# Reshaping a nanobody interface against a TIGR02001 outer membrane protein

The target is a TIGR02001 family outer membrane protein from Gammaproteobacteria.

Target sequence: MAQEAAAPAEETTEAAAQEEAPAAEAAAEEEASSNLSWNLAVTSDYVFRGITQSNFKPALQGGLDYAFGDTGWYVGAWASNIDFNDGDGPDIELDTYVGYSADVAEDWNMDVHLVRYTYLGEQDVYGSIDYNELFVSATYAEMLTFTVAYANDYANLDFSSLYYNLGGTWDVGNDFALNAGVGRTNFSDDNGSYTDWNVGISRQFGPVNAALNYHDTNIEGDRVSDRVVLTLALGG

Starting nanobody: QLQLVESGGGLVQAGGSLRLSCTASGSVAVMGWFRQGPGKEREFVAYINWNRGRTYYADSVKGRFTISRDNAKNTLYLQMNSLKSEDTAVYYCAAVENFIPYFEVWGKGTRVTVSS

Computed backbone of the complex, before any changes:
Amino acid sequence: MAQEAAAPAEETTEAAAQEEAPAAEAAAEEEASSNLSWNLAVTSDYVFRGITQSNFKPALQGGLDYAFGDTGWYVGAWASNIDFNDGDGPDIELDTYVGYSADVAEDWNMDVHLVRYTYLGEQDVYGSIDYNELFVSATYAEMLTFTVAYANDYANLDFSSLYYNLGGTWDVGNDFALNAGVGRTNFSDDNGSYTDWNVGISRQFGPVNAALNYHDTNIEGDRVSDRVVLTLALGG
Amino acid sequence: QLQLVESGGGLVQAGGSLRLSCTASGSVAVMGWFRQGPGKEREFVAYINWNRGRTYYADSVKGRFTISRDNAKNTLYLQMNSLKSEDTAVYYCAAVENFIPYFEVWGKGTRVTVSS
């Protein structure tokens, strides 16, 4: 979720790639009457909108999604370890969300979801940096996803953020897929903006998806520098 | 490589006043003051949104402390009035840089001792 979940070939994604098309997956089918799905991943670096959340260190990630029948509504949770300041700060991010997904035209899916970002083990100024973000995504042909995300109080810092992302995933044969994405973050009150992008390749090895992604931004700094990330993911 | 340099700490009697300063070497989004008293965890004192100038205070210092900044000098201030013995601490200047949702950059601190 905090990742480009939506991007992948995984359950949300199309996107996580594509993280999570949690809605599509949650709503899609009732296999063995299960409305519950799950995901697990190990990544060499948890990157969110071009910025490392784990300080260039590996992260273990996982989540659960529950679909309310064929209604299109879903709830879920996702978590990862994080490292904002060499162990001085929150240790775990927990995302909880509620959303709605529907096919609105041939080859078009729309998703709206609200995420609550909760940071555990916090050592920070406000007692928390927890905040909410509203997502609206449109996916064409399960291949191309446009997302707008809005936080009214980004990280409890008293300004808002508006994020746009265009991402894609393309099957290129032999269980390989290419993915790419570009995103733009705008902060309110003249607090700046920046662009992030990524490109990668993945392959399905039985139940395990292995992906290599290159990430970069157009700003300078240690935590925003370019990097290559390896991710191994499972889901069911 | 943003750097923060505090100054202004010292010894003051209860009921007195002291003004802290912190100069930043580059651009910041938010700056604030934190403190760590003897045997205590680091705690929030106040912060200011740099461009907009909105301020926030811990309940324990509201009405007694005033945070401000001078954009031209790239300097953060903390005016501390009606000081109490429980305000004794090392005071740290901190900043949010590069849109990471966390105070990442810290000064070395300046000691404030309030005697009764």
């Amino acid at each position: 979720m905090a990742q480009e979940a939506a991007a992948p070939a995984e359950e949300t994604t199309e996107a996580a790639a594509q993280e999570e098309a949690p809605a599509a997956e949650a709503a899609a089918e009732e296999e063995a009457s299960s409305n519950l799905s799950w995901n697990l991943a190990v990544t060499s670096d948890y990157v969110f909108r071009g910025i490392t959340q784990s300080n260039f260190k590996p992260a273990l990630q996982g989540g659960l999604d529950y679909a309310f029948g064929d209604t299109g509504w879903y709830v879920g949770a996702w978590a990862s370890n994080i490292d904002f300041n060499d162990g001085d700060g929150p240790d775990i991010e927990l995302d909880t969300y509620v959303g709605y997904s529907a096919d609105v035209a041939e080859d078009w899916n729309m998703d709206v979801h609200l995420v609550r970002y909760t940071y555990l083990g916090e050592q920070d100024v406000y007692g928390s940096i927890d905040y909410n973000e509203l997502f609206v995504s449109a996916t064409y042909a399960e291949m191309l996803t446009f997302t707008v995300a809005y936080a009214n109080d980004y990280a409890n810092l008293d300004f808002s953020s508006l994020y746009y992302n265009l991402g894609g995933t393309w099957d290129v044969g032999n269980d390989f897929a290419l993915n790419a994405g570009v995103g733009r973050t705008n902060f309110s009150d003249d607090n700046g903006s920046y662009t992030d992008w990524n490109v990668g390749i993945s392959r399905q090895f039985g139940p395990v998806n292995a992906a290599l992604n290159y990430h970069d931004t157009n700003i300078e700094g240690d935590r925003v520098s370019d990097r290559v990330v390896l991710t191994l993911a499972l889901g069911g | 490589q943003l750097q923060l340099v505090e100054s202004g700490g010292g010894l003051v009697q209860a009921g007195g006043s002291l003004r802290l300063s912190c100069t930043a070497s580059g651009s910041v989004a938010v700056m604030g003051w934190f403190r760590q008293g003897p045997g205590k965890e680091r705690e929030f004192v106040a912060y200011i949104n740099w461009n907009r100038g909105r301020t926030y205070y811990a309940d324990s210092v509201k009405g007694r402390f005033t945070i401000s900044r001078d954009n031209a000098k790239n300097t953060l201030y903390l005016q501390m009035n009606s000081l109490k013995s429980e305000d004794t601490a090392v005071y740290y200047c901190a900043a949010v840089e590069n849109f990471i949702p966390y105070f990442e950059v810290w000064g070395k601190g300046t000691r404030v001792t309030v005697s009764s």

Nothing here has been made or assayed: structures and binding outcomes alike are predictions. Residues are numbered sequentially along each chain, not by an antibody scheme.

The starting nanobody sits mostly on the target's loops. Its residues F99 to F103 meet a largely nonpolar surface that includes target F84, Y126, Y154, F187 and Y194. Binder R42, R52, R54 and E104 form salt bridges with target D88, D189, D158 and R223, respectively. Each trial makes several swaps in the running best, initially this design, and is judged against it.

## The aromatic surface and its acidic neighbors

Trial 1 makes N51S/F99Y/F103Y. Beforehand, N51 hydrogen bonds to target N191, F99 lies against target F187, Y194 and I219, and F103 meets target Y126. Predicted binding is about the same, so the swaps are dropped. In a shifted pose, S51 adds a bond to the target D189 backbone, Y99 moves toward target G192 and S193, and Y103 turns to target F84 and R223. Losses such as the binder R42 salt bridge may offset these gains.

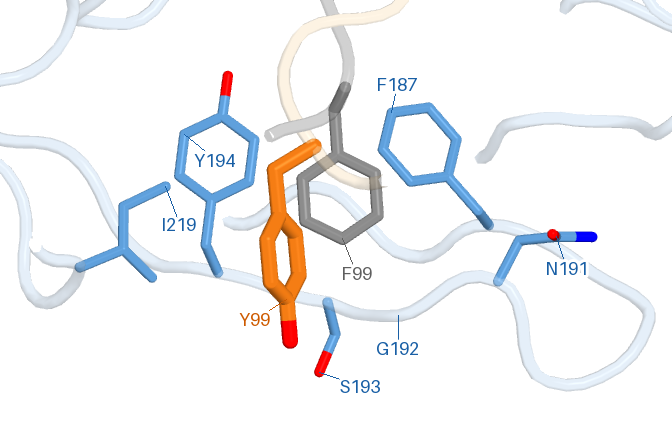
F99Y near target F187, Y194 and I219, with the old side chain gray, the new one orange and target residues blue. In every panel, a dashed line is a polar contact in that particular model; only those that persist from model to model count as bonds in the text.

Trial 2 tries V30Y/Y47W, where V30 rests on target L157 and Y47 grazes target N156. The variant is less likely to bind, by the model, and is set aside. It cannot be placed reliably on the target, so crowding by the larger rings is only a guess.

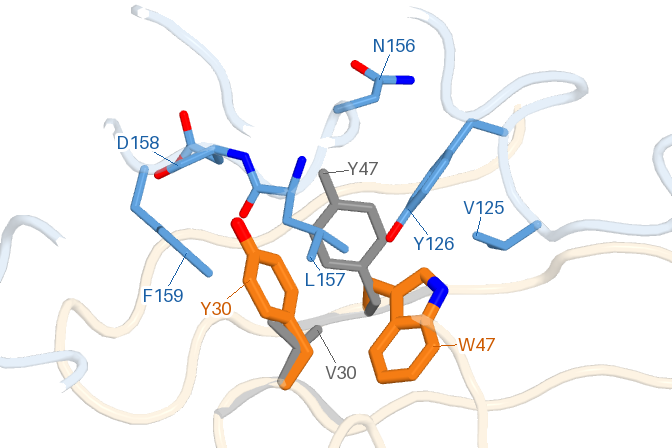
Y47W and V30Y, laid onto the earlier design's pose, near target Y126, N156 and L157.

Trial 3 combines Y47F/R54E/Y102S/F103V. Y47 brushes target N156, R54 pairs with target D158, and Y102 and F103 contact target F84 and Y126. The set is expected to hurt and is not kept. No dependable pose emerges, though putting an acid near target D158 and removing interface rings are both plausible costs.

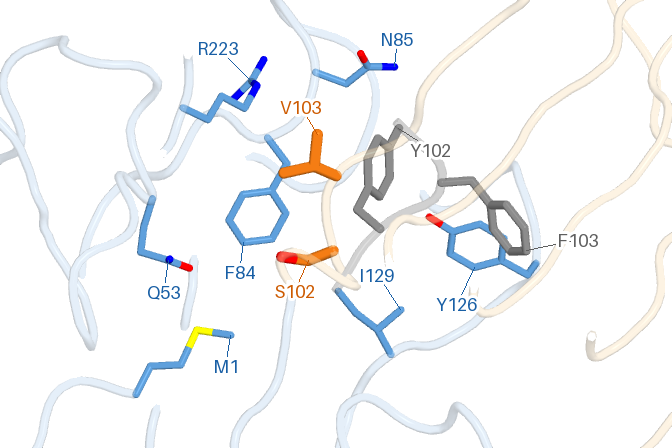
Y102S and F103V near target F84, N85, Y126 and R223.

In trial 4, R52G/N98K/F99Y, R52 starts out paired with target D189, N98 has no stable partner, and F99 contacts target F187, Y194 and I219. The modelled interaction is essentially unchanged, and the starting design stays. K98 reaches target F187 and N191, while Y99 meets target I51, Y194 and I219. The salt bridges from binder positions 42 and 52 disappear, perhaps cancelling any benefit.

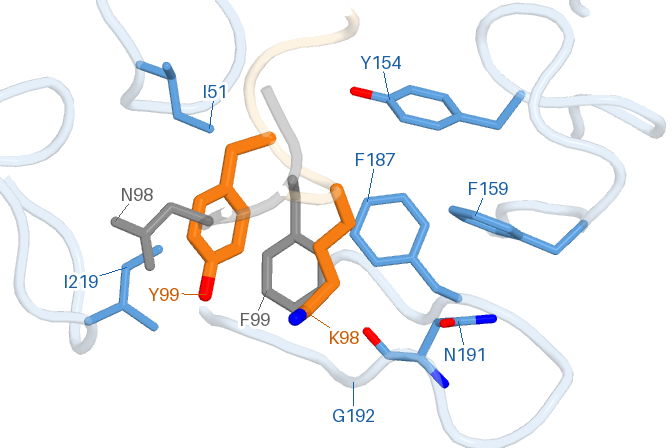
F99Y and N98K near target I51, F187, N191 and I219.

Trial 5 pairs N49K/F99Y. N49 only skims target L157, D158 and F159, while F99 lies on target F187, Y194 and I219. Predicted binding is far stronger, and this becomes the running best. K49 forms a salt bridge with target D158 and hydrogen bonds to the side chain and backbone of target N156. Y99 keeps those nonpolar neighbors and adds target I51. Since earlier sets containing F99Y are neutral, a lysine reaching the acidic loop is the likelier cause, though it is never tested alone.

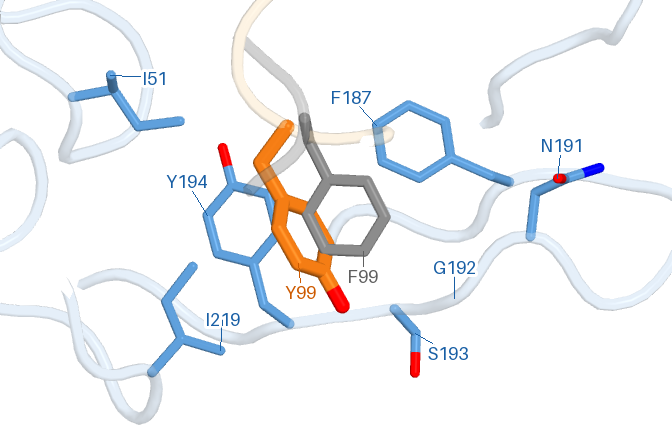
F99Y among target I51, F187, Y194 and I219.

## Around target F159, F187 and N191

Trial 6 makes A29S/Y99K. A29 touches target L157 and F159, and Y99 sits among target I51, F187, Y194 and I219. Predicted binding holds about level, and neither swap is carried forward. S29 keeps the same partners, while K99 lies against target I51 and V224. New hydrogen bonds from binder Q1 and N51 may compensate, so a ring at 99 does not appear essential.

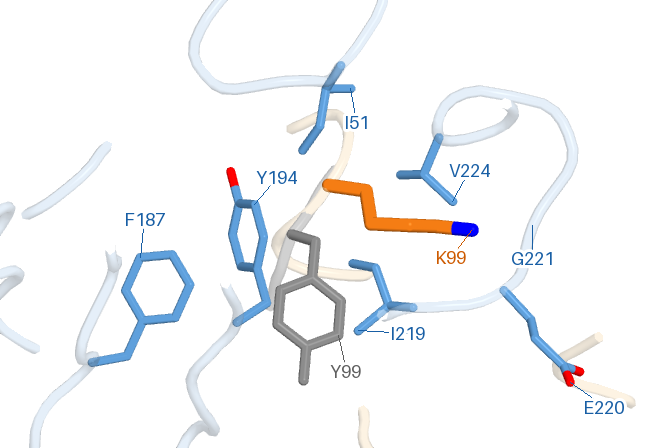
Y99K near target I51, Y194, I219 and V224.

Trial 7, A29M/E104D, replaces the alanine beside target L157 and F159 and a glutamate that only brushes target R223. The modelled interaction gets weaker, and the pair is dropped. M29 contacts target F159 but not L157, and D104 has no lasting partner. Binder N98 also loses contacts with target F187 and N191, so methionine may fit this patch awkwardly.

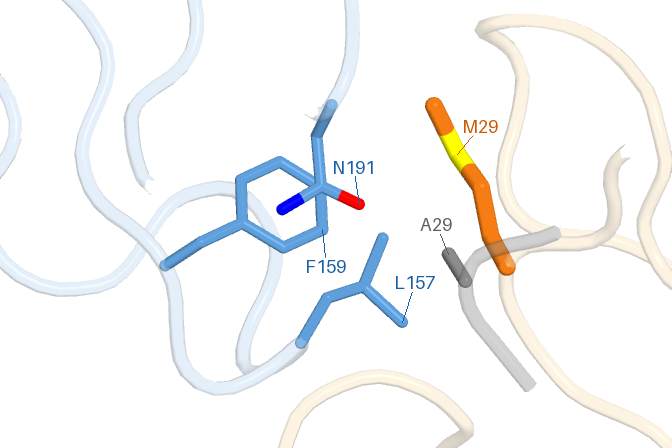
A29M beside target L157, F159 and N191.

Trial 8 tests N51R/R52G/N98K. N51 hydrogen bonds to target D189 and the D158 backbone, R52 leans on target D158, and N98 contacts target F159, F187 and N191. These swaps are expected to hurt, so the running best stands. K98 reproduces the old contacts, but R51 touches target D189 without hydrogen bonding and G52 loses its hold. The cost probably lies in that looser grip on the aspartates.

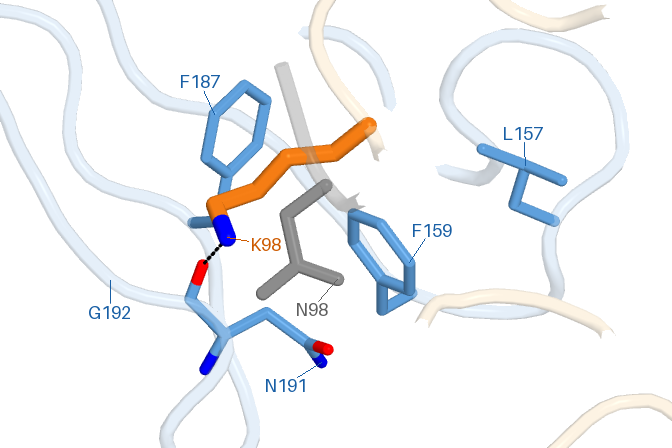
N98K near target F159, F187 and N191.

## The loops bearing target N85 and Y126

Trial 9 makes N98Y/Y102K. N98 touches target F159 and F187 and bonds to the target N191 backbone, while Y102 rests on target N85. Predicted binding is weaker, and both swaps are discarded. Y98 gives up the backbone bond and target F159. K102 gains a salt bridge with target D124, apparently too little to compensate.

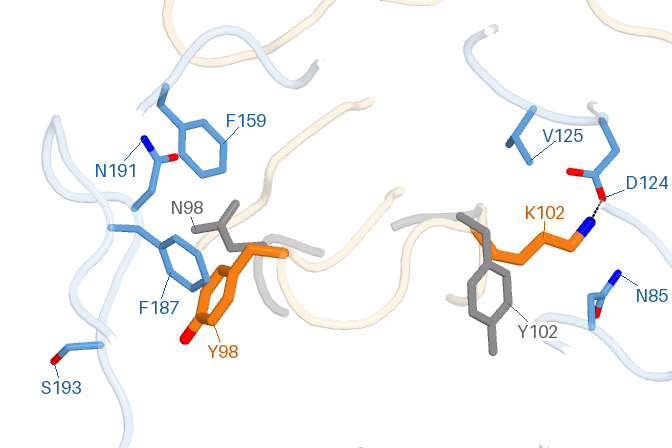
N98Y and Y102K with target N85, D124, F187 and N191.

Trial 10 introduces V28K/Y47K/Y102D. V28 is at the fringe of target N191, Y47 lies on target V125 and Y126, and Y102 meets target N85. By the model, this variant is less likely to bind, and it is not kept. K28 stays peripheral and D102 touches target F84. K47 preserves a bond to the target Y126 backbone but loses the ring's packing. Binder V96 and F103 also lose contact with this loop, suggesting that it needs nonpolar cover.

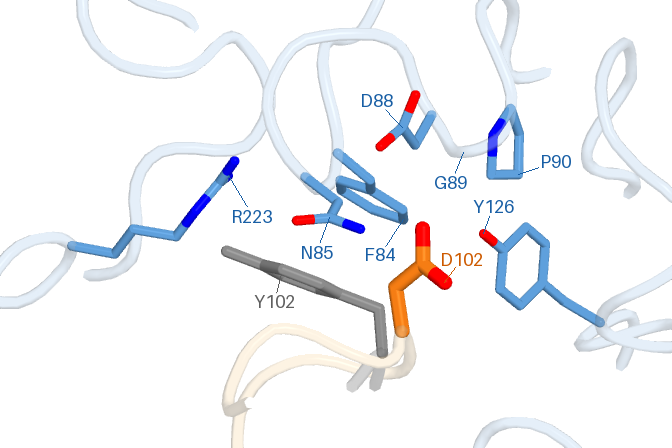
Y102D near target F84, N85, D88 and P90.

## Target D158 and the surrounding surface

Trial 11 combines N51S/R52S/V96R. N51 bonds to target D189 and the D158 backbone, R52 rests on target D158, and V96 touches target Y126. The modelled interaction gets stronger, and all three swaps enter the running best. S51 bonds to target D189 and touches F159, S52 bonds to target D158, and R96 adds a salt bridge with target D124. Small hydroxyl side chains may let the binder settle closer, consistent with binder V30 and K49 now reaching target L157.

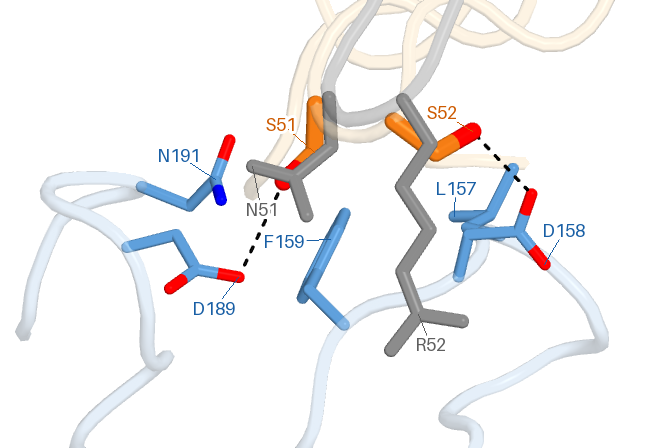
N51S and R52S beside target D158, F159 and D189.

Trial 12 tries R54H/Y99Q/Y102V. R54 pairs with target D158, Y99 contacts target F187, Y194 and I219 and bonds to the S193 backbone, and Y102 lies on target F84 and I129. Predicted binding weakens, so the running best is unchanged. H54 offers a hydrogen bond in place of the salt bridge, Q99 loses target F187 and S193, and V102 retains only target F84. Any of these losses could contribute.

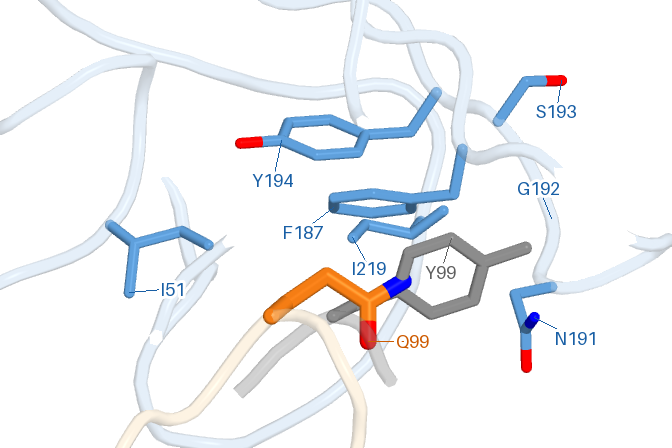
Y99Q among target I51, F187, S193, Y194 and I219.

## From target Y154 to F84 and Y126

Trial 13 makes V28H/Y47F/K49R/P101L. V28 grazes target N191, Y47 holds target Y126, K49 engages target N156 to D158, and P101 touches target Y154. The variant is far less likely to bind, by the model, and is dropped. With no trustworthy pose, contacts cannot explain why. Removing the Y47 hydroxyl or altering the K49 charged group might disrupt their bonds to the target backbone.

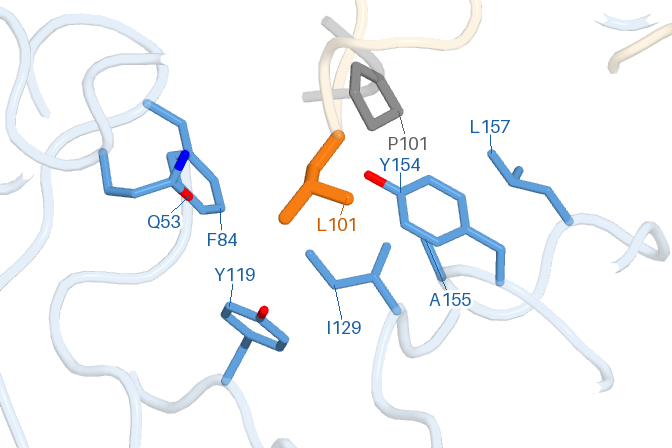
P101L near target I129, Y154 and A155.

Trial 14 tests A29F/N98K/P101I/E104D. A29 touches target L157 and F159, N98 bonds to target N191, P101 meets target Y154, and E104 bonds to target N85 and Y126. The set is expected to help and becomes the running best. The pose shifts, with F29 adding target F187 and I101 spanning target I129, Y154 and A155. K98 and D104 make only glancing contact, so broader nonpolar packing is the likelier source of the gain.

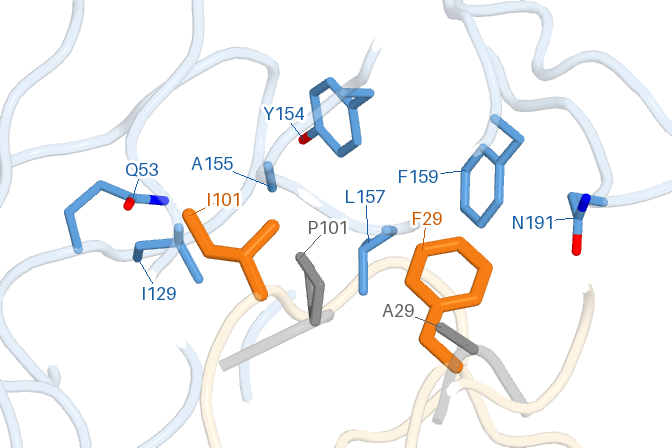
P101I and A29F with target I129, Y154, A155, L157 and F159.

Trial 15 is R96V/Y102W. R96 now bonds to the target Y126 backbone, while Y102 touches target F84 and bonds to target R223 and the T52 backbone. Predicted binding is stronger, and both swaps are kept. V96 has no persistent contact, but W102 spreads over target F84, G89, P90, Y126 and I129 and hydrogen bonds to target D88. The indole's broad face and NH donor seem suited to this nonpolar patch with an acidic rim. Binder D104 also gains a salt bridge with target R223.

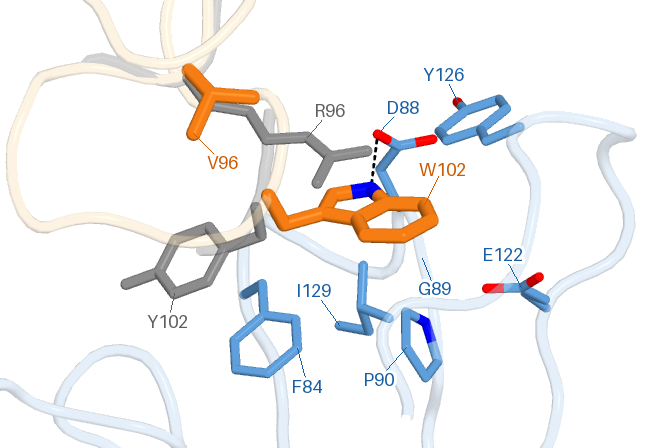
Y102W and R96V with target F84, D88, P90, Y126 and I129.

Trial 16 makes Y47H/S51T/F103L. Y47 lies on target Y126 and bonds to its backbone, S51 bonds to target N191, and F103 contacts target N85 and Y126. The modelled interaction gets weaker, and the swaps are dropped. T51 and L103 preserve the old contacts, but H47 scarcely reaches target Y126. Binder F34 and F44 also lose that tyrosine, and binder K49 loses its salt bridge, suggesting that Y47 helps seat its neighbors.

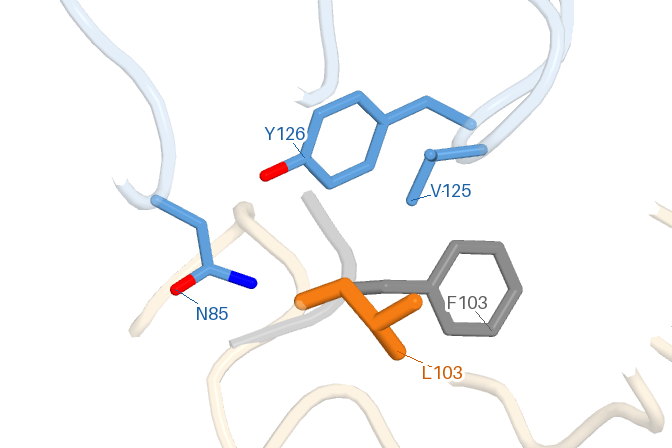
F103L beside target N85, V125 and Y126.

## The whole interface

The best design overall comes from trial 15 and carries A29F/N49K/N51S/R52S/N98K/F99Y/P101I/Y102W/E104D. Its predicted binding is far stronger than the starting design's, and its interface is modelled with confidence.

Final nanobody: QLQLVESGGGLVQAGGSLRLSCTASGSVFVMGWFRQGPGKEREFVAYIKWSSGRTYYADSVKGRFTISRDNAKNTLYLQMNSLKSEDTAVYYCAAVEKYIIWFDVWGKGTRVTVSS

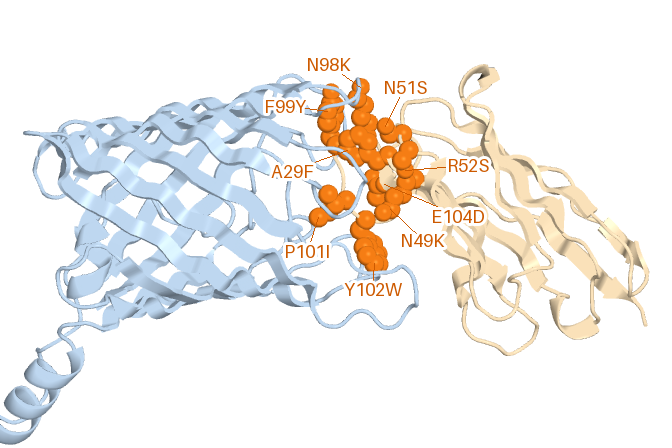
The final complex, with the target pale blue, the binder pale orange and side chains that differ from the start as orange spheres.

The predictions favor positive charge and small hydrogen bonding groups at the target's acidic loops: binder K49, S52 and R54 around target D158, and binder S51 near target D189 and N191. On the nonpolar surface, they favor binder F29 against target L157, F159 and F187, binder I101 against target I129 and Y154, and binder W102 across target F84 and P90. Binder Y47 supplies both a ring and a hydrogen bond at target Y126. Binder Y99 covers target F187, Y194 and I219, although that position appears more tolerant.

Because swaps always come in groups, the cautions are inferences. Every set that replaces binder Y47 or R54, or puts a nonaromatic residue at 102, weakens predicted binding. Similar chemistry is no guarantee either, since the set containing K49R and P101L is expected to hurt badly. The predictions favor keeping the hold on target D158 and Y126 while extending well-fitted nonpolar contact nearby.